Designing an antibody against phosphoribosylpyrophosphate synthetase

The target is phosphoribosylpyrophosphate synthetase from Chitinophaga, possibly just one domain of it. The site consists of acid-rich strands and loops together with a helical patch.

Target sequence: MKDYVSLAAALQELYNNGYCVDFTTDTVCLYCGEYDIRLDPEDFHIDEYVELTASAGSDAGKIVYAITSISGEKGTLVLNAGTYIASINARMARKLRLDQ

Starting antibody Fv: VH: EVQLLESGGGLVQPGGSLRLSCAASGFTVSSYLMSWVRQAPGKGLEWVSSISRSRDRTYYADSVKGRFTISRDNSKNTLYLQMNSLRAEDTAVYYCARHGLSEGGLLTGMDVWGQGTTVTVSS VL: QAVLTQPASLSASPGASASLTCTLRSGDIVALKNVYWYQQKPGSPPQYLLRYANDKHKQQGSGVPSRFSGSKDASANAGILLISGLQSEDEADYYCMISLNSEKVFGGGTKLTVL

In silico complex, binder last:
Amino acid sequence: MKDYVSLAAALQELYNNGYCVDFTTDTVCLYCGEYDIRLDPEDFHIDEYVELTASAGSDAGKIVYAITSISGEKGTLVLNAGTYIASINARMARKLRLDQ
Amino acid sequence: EVQLLESGGGLVQPGGSLRLSCAASGFTVSSYLMSWVRQAPGKGLEWVSSISRSRDRTYYADSVKGRFTISRDNSKNTLYLQMNSLRAEDTAVYYCARHGLSEGGLLTGMDVWGQGTTVTVSS
Amino acid sequence: QAVLTQPASLSASPGASASLTCTLRSGDIVALKNVYWYQQKPGSPPQYLLRYANDKHKQQGSGVPSRFSGSKDASANAGILLISGLQSEDEADYYCMISLNSEKVFGGGTKLTVL
């Protein structure tokens, strides 16, 4: 079990391990603007995730996902645990473990 | 063989409008992230706008947001920049550029540039 | 504070190396960014040189000589373009760029003079 001091530390370790794509979500899919990548729920796999419980300040309660697409792109998604995402696709919610 | 050709630049008064065109040849414009980048006389590069490959997501620099609109016409393989409410600080050479793709399909830098079209905003 | 800061000019001798820096503002972490580099000669559009994230995640532009390479100085929060074996044709303006989400941000550019 790995505890990170900060969000930046978690992201640096994942980046160094090949997770270089910064994904975001719009409730339907994952997206990366830098690389112009779009992934539907069936297009990716969560390799691991971690909640930043040891972090202080604005990093506390964030969840970091390590993601691999079916095409082999590796990247991260950061969500706030307390953030409600209205109208989230049910498959996306299950994929991201937000329905638990 | 891969080329971009800008057109539509010219002299316009402040508050005026222009539409820039960027004709692409040798590749399909909708298969790439496309950008407009401008350069004021004697100054550096400034990103203006981009349009995504799919679903036509559009992005704008704060300096042009609400005044400029990027679009493309896939049937003409052409990128556009509609510029409204022009200001003197919009005076620049406007380049269109294509973002490249690596062997893994990840976008790289802007690997194809046009020669630019000059926009002058002056009374 | 500007997002990216580059020195306005740099001079180096033919055959030497030039190290061009691109410093990110406080709050942006170079270790988490791809740094893109472009060359522009007078009267011409820019030309893409390379992208550097780290030694395992980098990409050289088509036709760009291997004497152009990228690196980072994490303690200075800076991307670096190294040009070895300088040639007179390397005299140009050099721009760094990063992506902040979907927005592209250029540095102010460095004029490299080869003397």

Numbering is sequential along each chain, with no antibody scheme applied. The site includes the target's Y31 to R38 stretch, its loop residues D22, D26 and D40, and its helical A8, L11, Q12 and Y15. Every structure and effect on binding here is a model's prediction, and none is measured. Each design is built on, and compared with, the best so far, called the incumbent.

Problem: Say we engineer heavy-chain L33Y, replacing a leucine that rests against target D36. Gain, loss, or no real change in binding?

Solution: A large predicted loss. The model finds no reliable pose, perhaps because the ring needs more room than leucine.

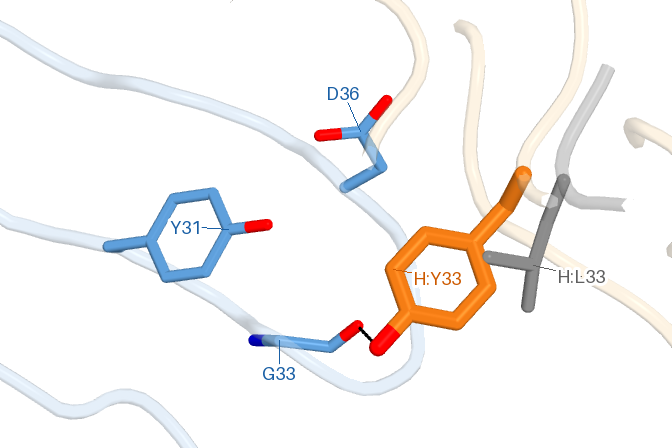
Heavy-chain L33Y is shown with the old side chain gray, the new one orange, and target Y31, G33 and D36 blue. Here and below, any dashes link polar atoms that lie close in one sampled model; the text counts only contacts that most of the models share.

Problem: Light-chain Y36 lies against target E34 and hydrogen-bonds to it. How does Y36M affect affinity?

Solution: Predicted affinity falls sharply, and the docking becomes uncertain. Methionine has no hydroxyl to offer the carboxylate, which may be the reason.

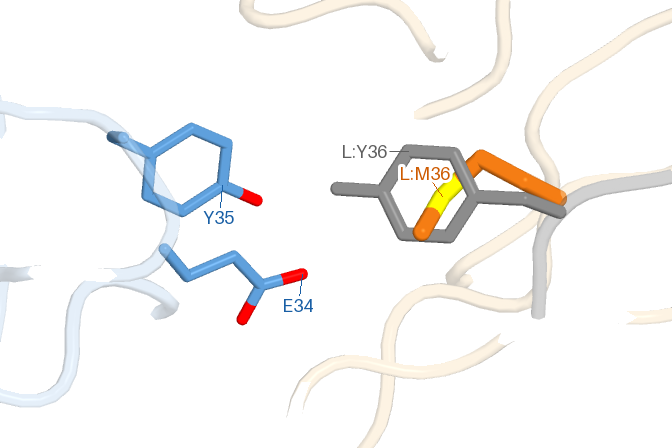
Light-chain Y36M is laid onto the earlier pose beside target E34 and Y35.

Problem: Light-chain N34 hydrogen-bonds to target E34 and Y35. What happens if we go with N34H?

Solution: Modelled binding gets much weaker, with no dependable pose. A histidine ring probably cannot reproduce the amide's bonding geometry.

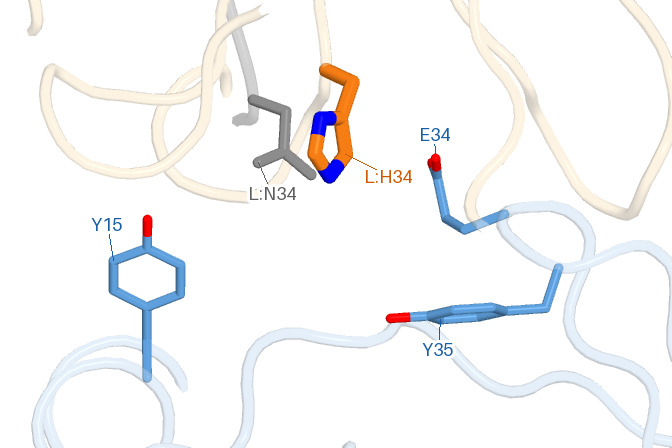
Light-chain N34H appears with target Y15, E34 and Y35.

Problem: Light-chain N101 shares a backbone-to-backbone hydrogen bond with target E34. Is N101H a gain, a loss, or no real change?

Solution: No real change is predicted, so the incumbent stays. The bond survives, presumably because it needs no particular side chain, although heavy-chain Y59 loses contact with target Y31.

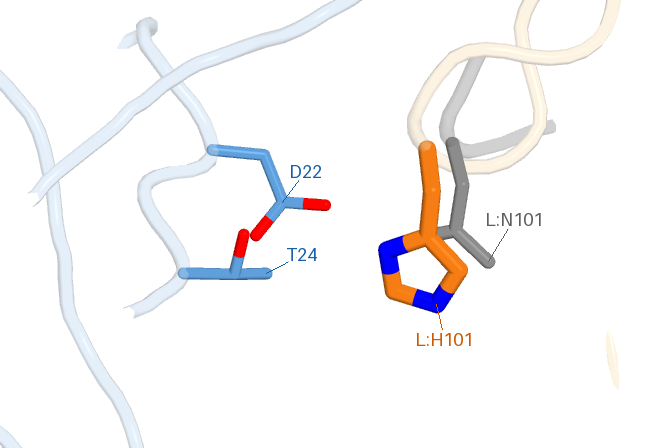
Light-chain N101H appears with target D22 and T24.

Problem: Heavy-chain R57 salt-bridges target D26 and leans on Y31, light-chain framework R51 grazes target Y35, and light-chain N101 bonds to the target E34 backbone. How do heavy-chain R57S and light-chain R51G and N101I together affect affinity?

Solution: Computed affinity drops steeply, and no convincing complex emerges. Removing the salt bridge is a plausible cause, but the mutations cannot be judged separately.

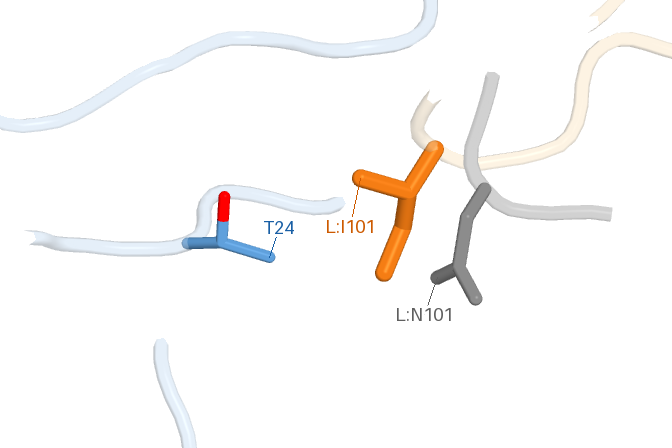
Light-chain N101I is drawn beside target T24.

Problem: Heavy-chain L107, in CDR-H3, sits against target Y35 and D36. What happens with L107S?

Solution: Predicted binding improves greatly, and this design becomes the incumbent. The serine still touches target Y35 and now shares a backbone-to-backbone hydrogen bond with it. Light-chain S102 gains a hydrogen bond to the target G33 backbone, while heavy-chain Y59 trades its hydrogen bond to target Y31 for contact with G33. The smaller side chain may let the backbones approach more closely.

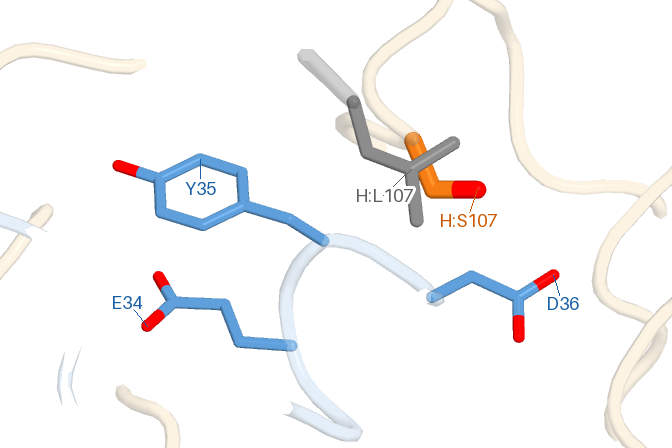
Heavy-chain L107S appears with target E34, Y35 and D36.

Problem: Say we introduce light-chain S99K, where the serine touches target E34. Gain, loss, or no real change?

Solution: A large computed loss, with no trustworthy pose. Lysine complements glutamate in charge but is probably too long for this space.

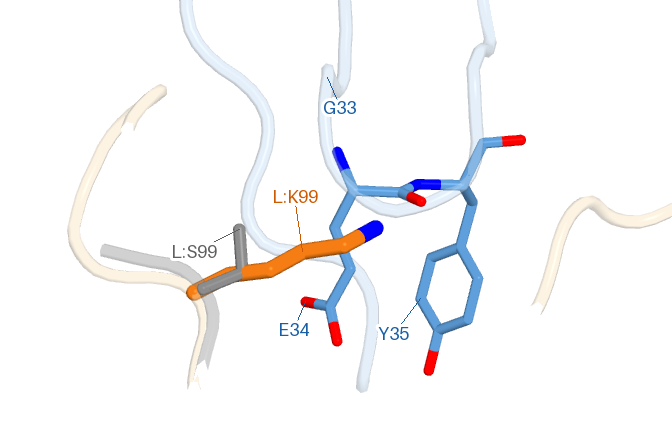
Light-chain S99K is laid onto the earlier pose near target G33, E34 and Y35.

Problem: Heavy-chain L33 touches target D36, while heavy-chain S107 and light-chain S102 bond to the target backbone at Y35 and G33, respectively. How do heavy-chain L33E and S107A plus light-chain S102D affect affinity?

Solution: Expected affinity decreases greatly, and the placement is uncertain. The new carboxylates may repel an already acidic site, though no single mutation is isolated.

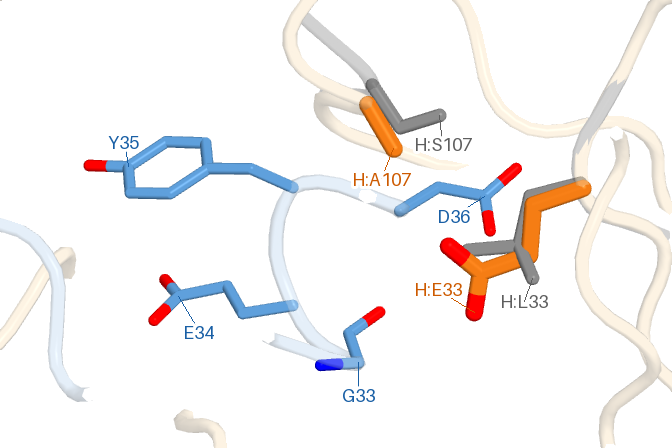
Heavy-chain S107A and L33E are laid onto the earlier pose beside target G33 through D36.

Problem: Heavy-chain S107 holds target Y35 through close contact and a backbone hydrogen bond. What happens with S107I?

Solution: Predicted binding gets weaker. Isoleucine keeps the contact but loses the bond, and heavy-chain L106 leaves target I37. As with leucine, bulk seems to hold the backbones apart.

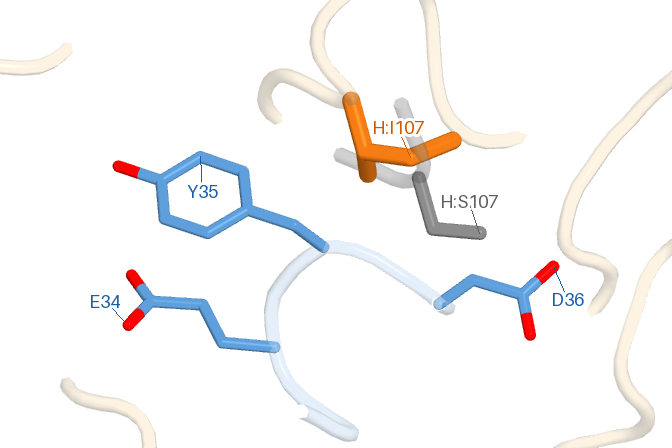
Heavy-chain S107I appears with target E34, Y35 and D36.

Problem: Heavy-chain S52 brushes target D36. Heavy-chain R57 pairs with target D26, touches Y31 and lies near the like-charged R38, and light-chain S102 bonds to target G33. Do heavy-chain S52R and R57M with light-chain S102Y bring gain, loss, or no real change?

Solution: A large predicted loss, without a credible pose. Added bulk and the removal of polar partners could both contribute.

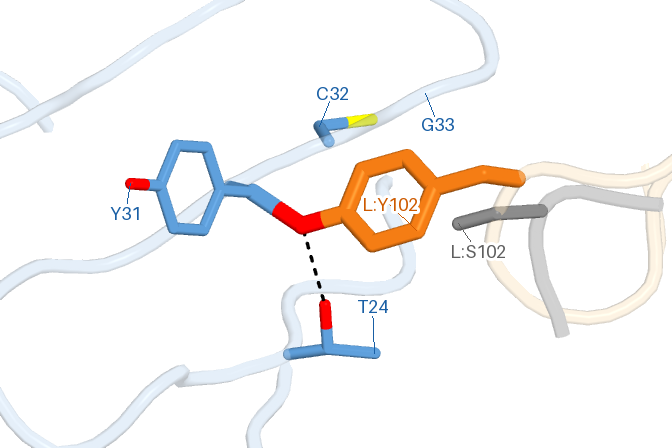
Light-chain S102Y is drawn with target T24, Y31, C32 and G33.

Problem: Heavy-chain Y32 has no consistent target contact, heavy-chain S107 bonds to target Y35, and light-chain N34 bonds to target E34 and Y35. How do heavy-chain Y32F and S107G plus light-chain N34D affect affinity?

Solution: Modelled affinity falls far, and the complex cannot be placed reliably. An aspartate facing target E34 is a natural suspect, but the other mutations may share the blame.

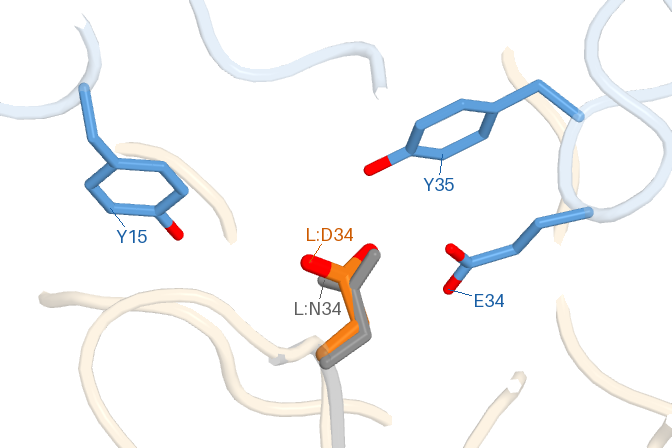
Light-chain N34D is laid onto the earlier pose near target Y15, E34 and Y35.

Problem: Heavy-chain L106 nestles against target Y35 and I37. What happens if we choose L106V?

Solution: Computed binding gets much weaker. Valine keeps target Y35 but touches E73 instead of I37, and both heavy-chain Y59 and light-chain S102 lose their hold on target G33. Leucine's longer reach may help seat the wider interface.

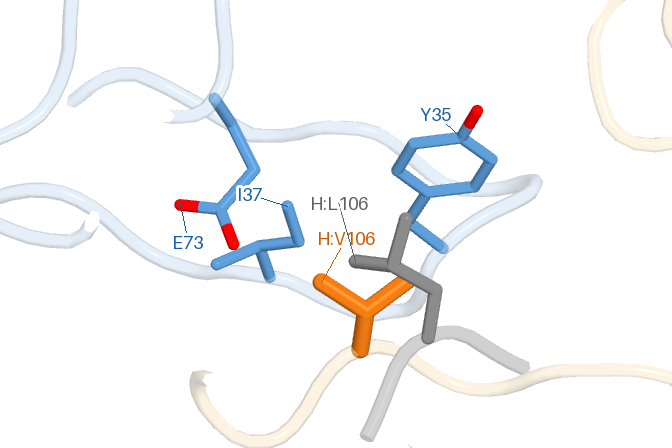
Heavy-chain L106V appears with target Y35, I37 and E73.

Problem: Heavy-chain G105 makes no lasting target contact. In CDR-L1, light-chain I29 touches target A8, and light-chain L32 covers target L11, Q12 and Y15. Say we combine heavy-chain G105S with light-chain I29L and L32I. Gain, loss, or no real change?

Solution: A predicted gain, and all three mutations carry forward. Their own contacts are unchanged, but light-chain K33 gains a salt bridge to target D22. Reshaped packing against the helix may shift the loop, although no one mutation can take the credit.

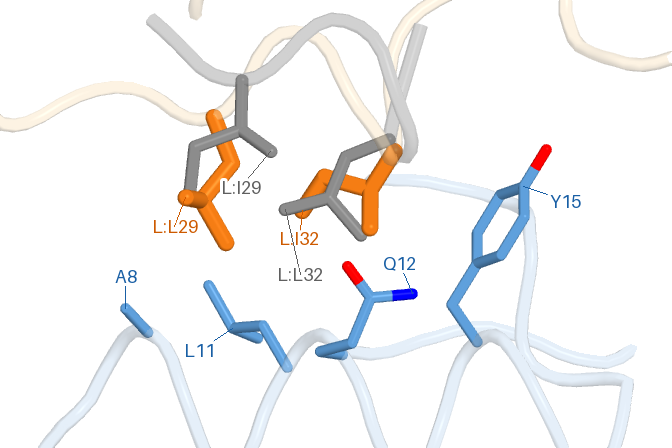
Light-chain L32I and I29L appear with target A8, L11, Q12 and Y15.

Problem: Light-chain S102 now touches target Y31 as well as bonding to the G33 backbone. How does S102Y alone affect affinity?

Solution: Predicted affinity decreases. Tyrosine lies against target Y31 and G33 without the hydrogen bond, and heavy-chain Y59 loses those same partners, which suggests crowding. Light-chain L29 also leaves target A8. New contacts from heavy-chain L106 to target E73 and from heavy-chain S107 to the target Y35 backbone apparently do not compensate.

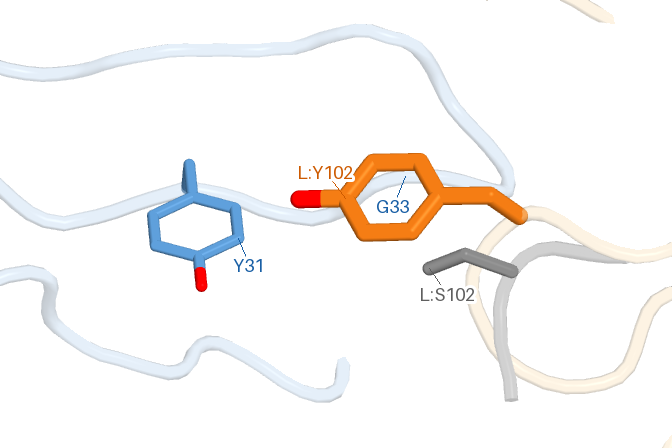
Light-chain S102Y appears with target Y31 and G33, the old binder laid onto the new pose.

Problem: Light-chain K104, in CDR-L3, only skims target G33. What happens with K104F?

Solution: Modelled binding improves, giving a new incumbent. Phenylalanine settles against target E34, and its ring may cover the glutamate's carbon stem better than a flexible lysine can.

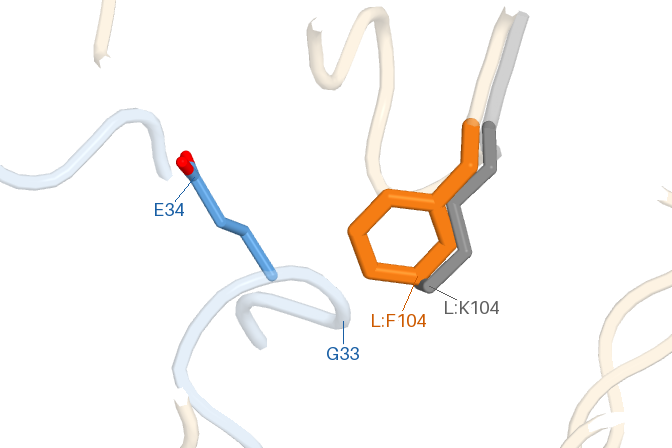
Light-chain K104F is drawn beside target G33 and E34.

Problem: In the incumbent, light-chain K33 and A53 merely graze target D22 and Y15, respectively, while light-chain F104 rests on target E34. Do light-chain K33F, A53N and F104Y bring gain, loss, or no real change?

Solution: A large predicted loss. With no reliable pose, the contacts cannot tell us which mutation is responsible.

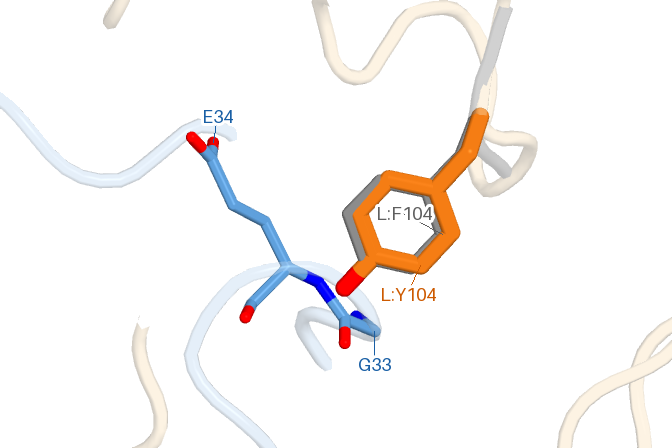
Light-chain F104Y is laid onto the earlier pose beside target G33 and E34.

Problem: Light-chain S102 still touches target Y31 and bonds to the G33 backbone. How does S102G affect affinity?

Solution: Computed affinity decreases. Glycine makes only faint contact with target G33 and E34, and heavy-chain Y59 comes off target Y31. Both glycine and tyrosine lose the hydrogen bond, so a hydroxyl on a short side chain seems to be what matters.

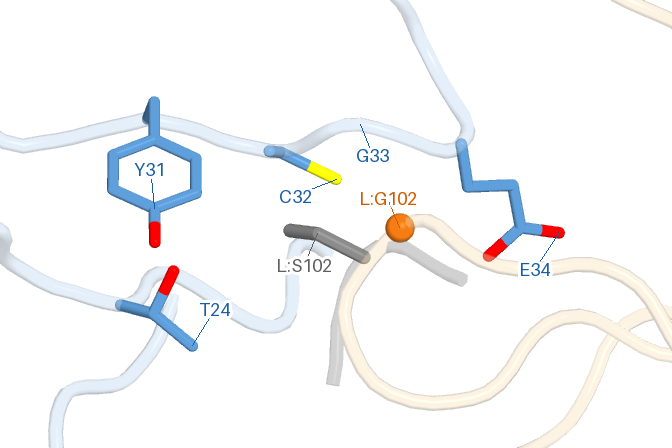
Light-chain S102G appears with target T24 and Y31 through E34.

The best design overall carries heavy-chain G105S and L107S with light-chain I29L, L32I and K104F. It is predicted to bind far better than the start, and its interface is modelled with confidence.

Final sequence: VH: EVQLLESGGGLVQPGGSLRLSCAASGFTVSSYLMSWVRQAPGKGLEWVSSISRSRDRTYYADSVKGRFTISRDNSKNTLYLQMNSLRAEDTAVYYCARHGLSEGSLSTGMDVWGQGTTVTVSS VL: QAVLTQPASLSASPGASASLTCTLRSGDLVAIKNVYWYQQKPGSPPQYLLRYANDKHKQQGSGVPSRFSGSKDASANAGILLISGLQSEDEADYYCMISLNSEFVFGGGTKLTVL

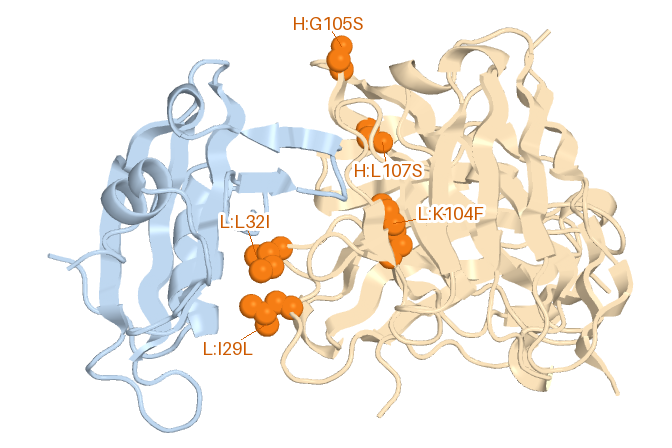
The final complex shows the target in pale blue and the binder in pale orange, with side chains that differ from the start as orange spheres.

What does this target want? The predictions favor a close, polar fit around its G33 to D36 stretch. Light-chain N34 and Y36 offer an amide and a hydroxyl to target E34, with the small light-chain S99 and aromatic F104 alongside. Serines at heavy-chain 107 and light-chain 102 allow hydrogen bonds to the target backbone. Heavy-chain R53, R55 and R57 pair with target D36, D40 and D26, respectively, although none is varied alone.

For packing, the predictions favor leucine at heavy-chain 33 against target D36, leucine at heavy-chain 106 against target Y35 and I37, and aliphatic side chains at light-chain 29 and 32 against the helix. They disfavor extra bulk at heavy-chain 33 and 107 or light-chain 99 and 102, shortening heavy-chain 106, and disturbing the hydrogen bonds to target G33 and E34. More tentatively, since the evidence comes from combined mutations, they disfavor new acidic side chains facing this acidic site.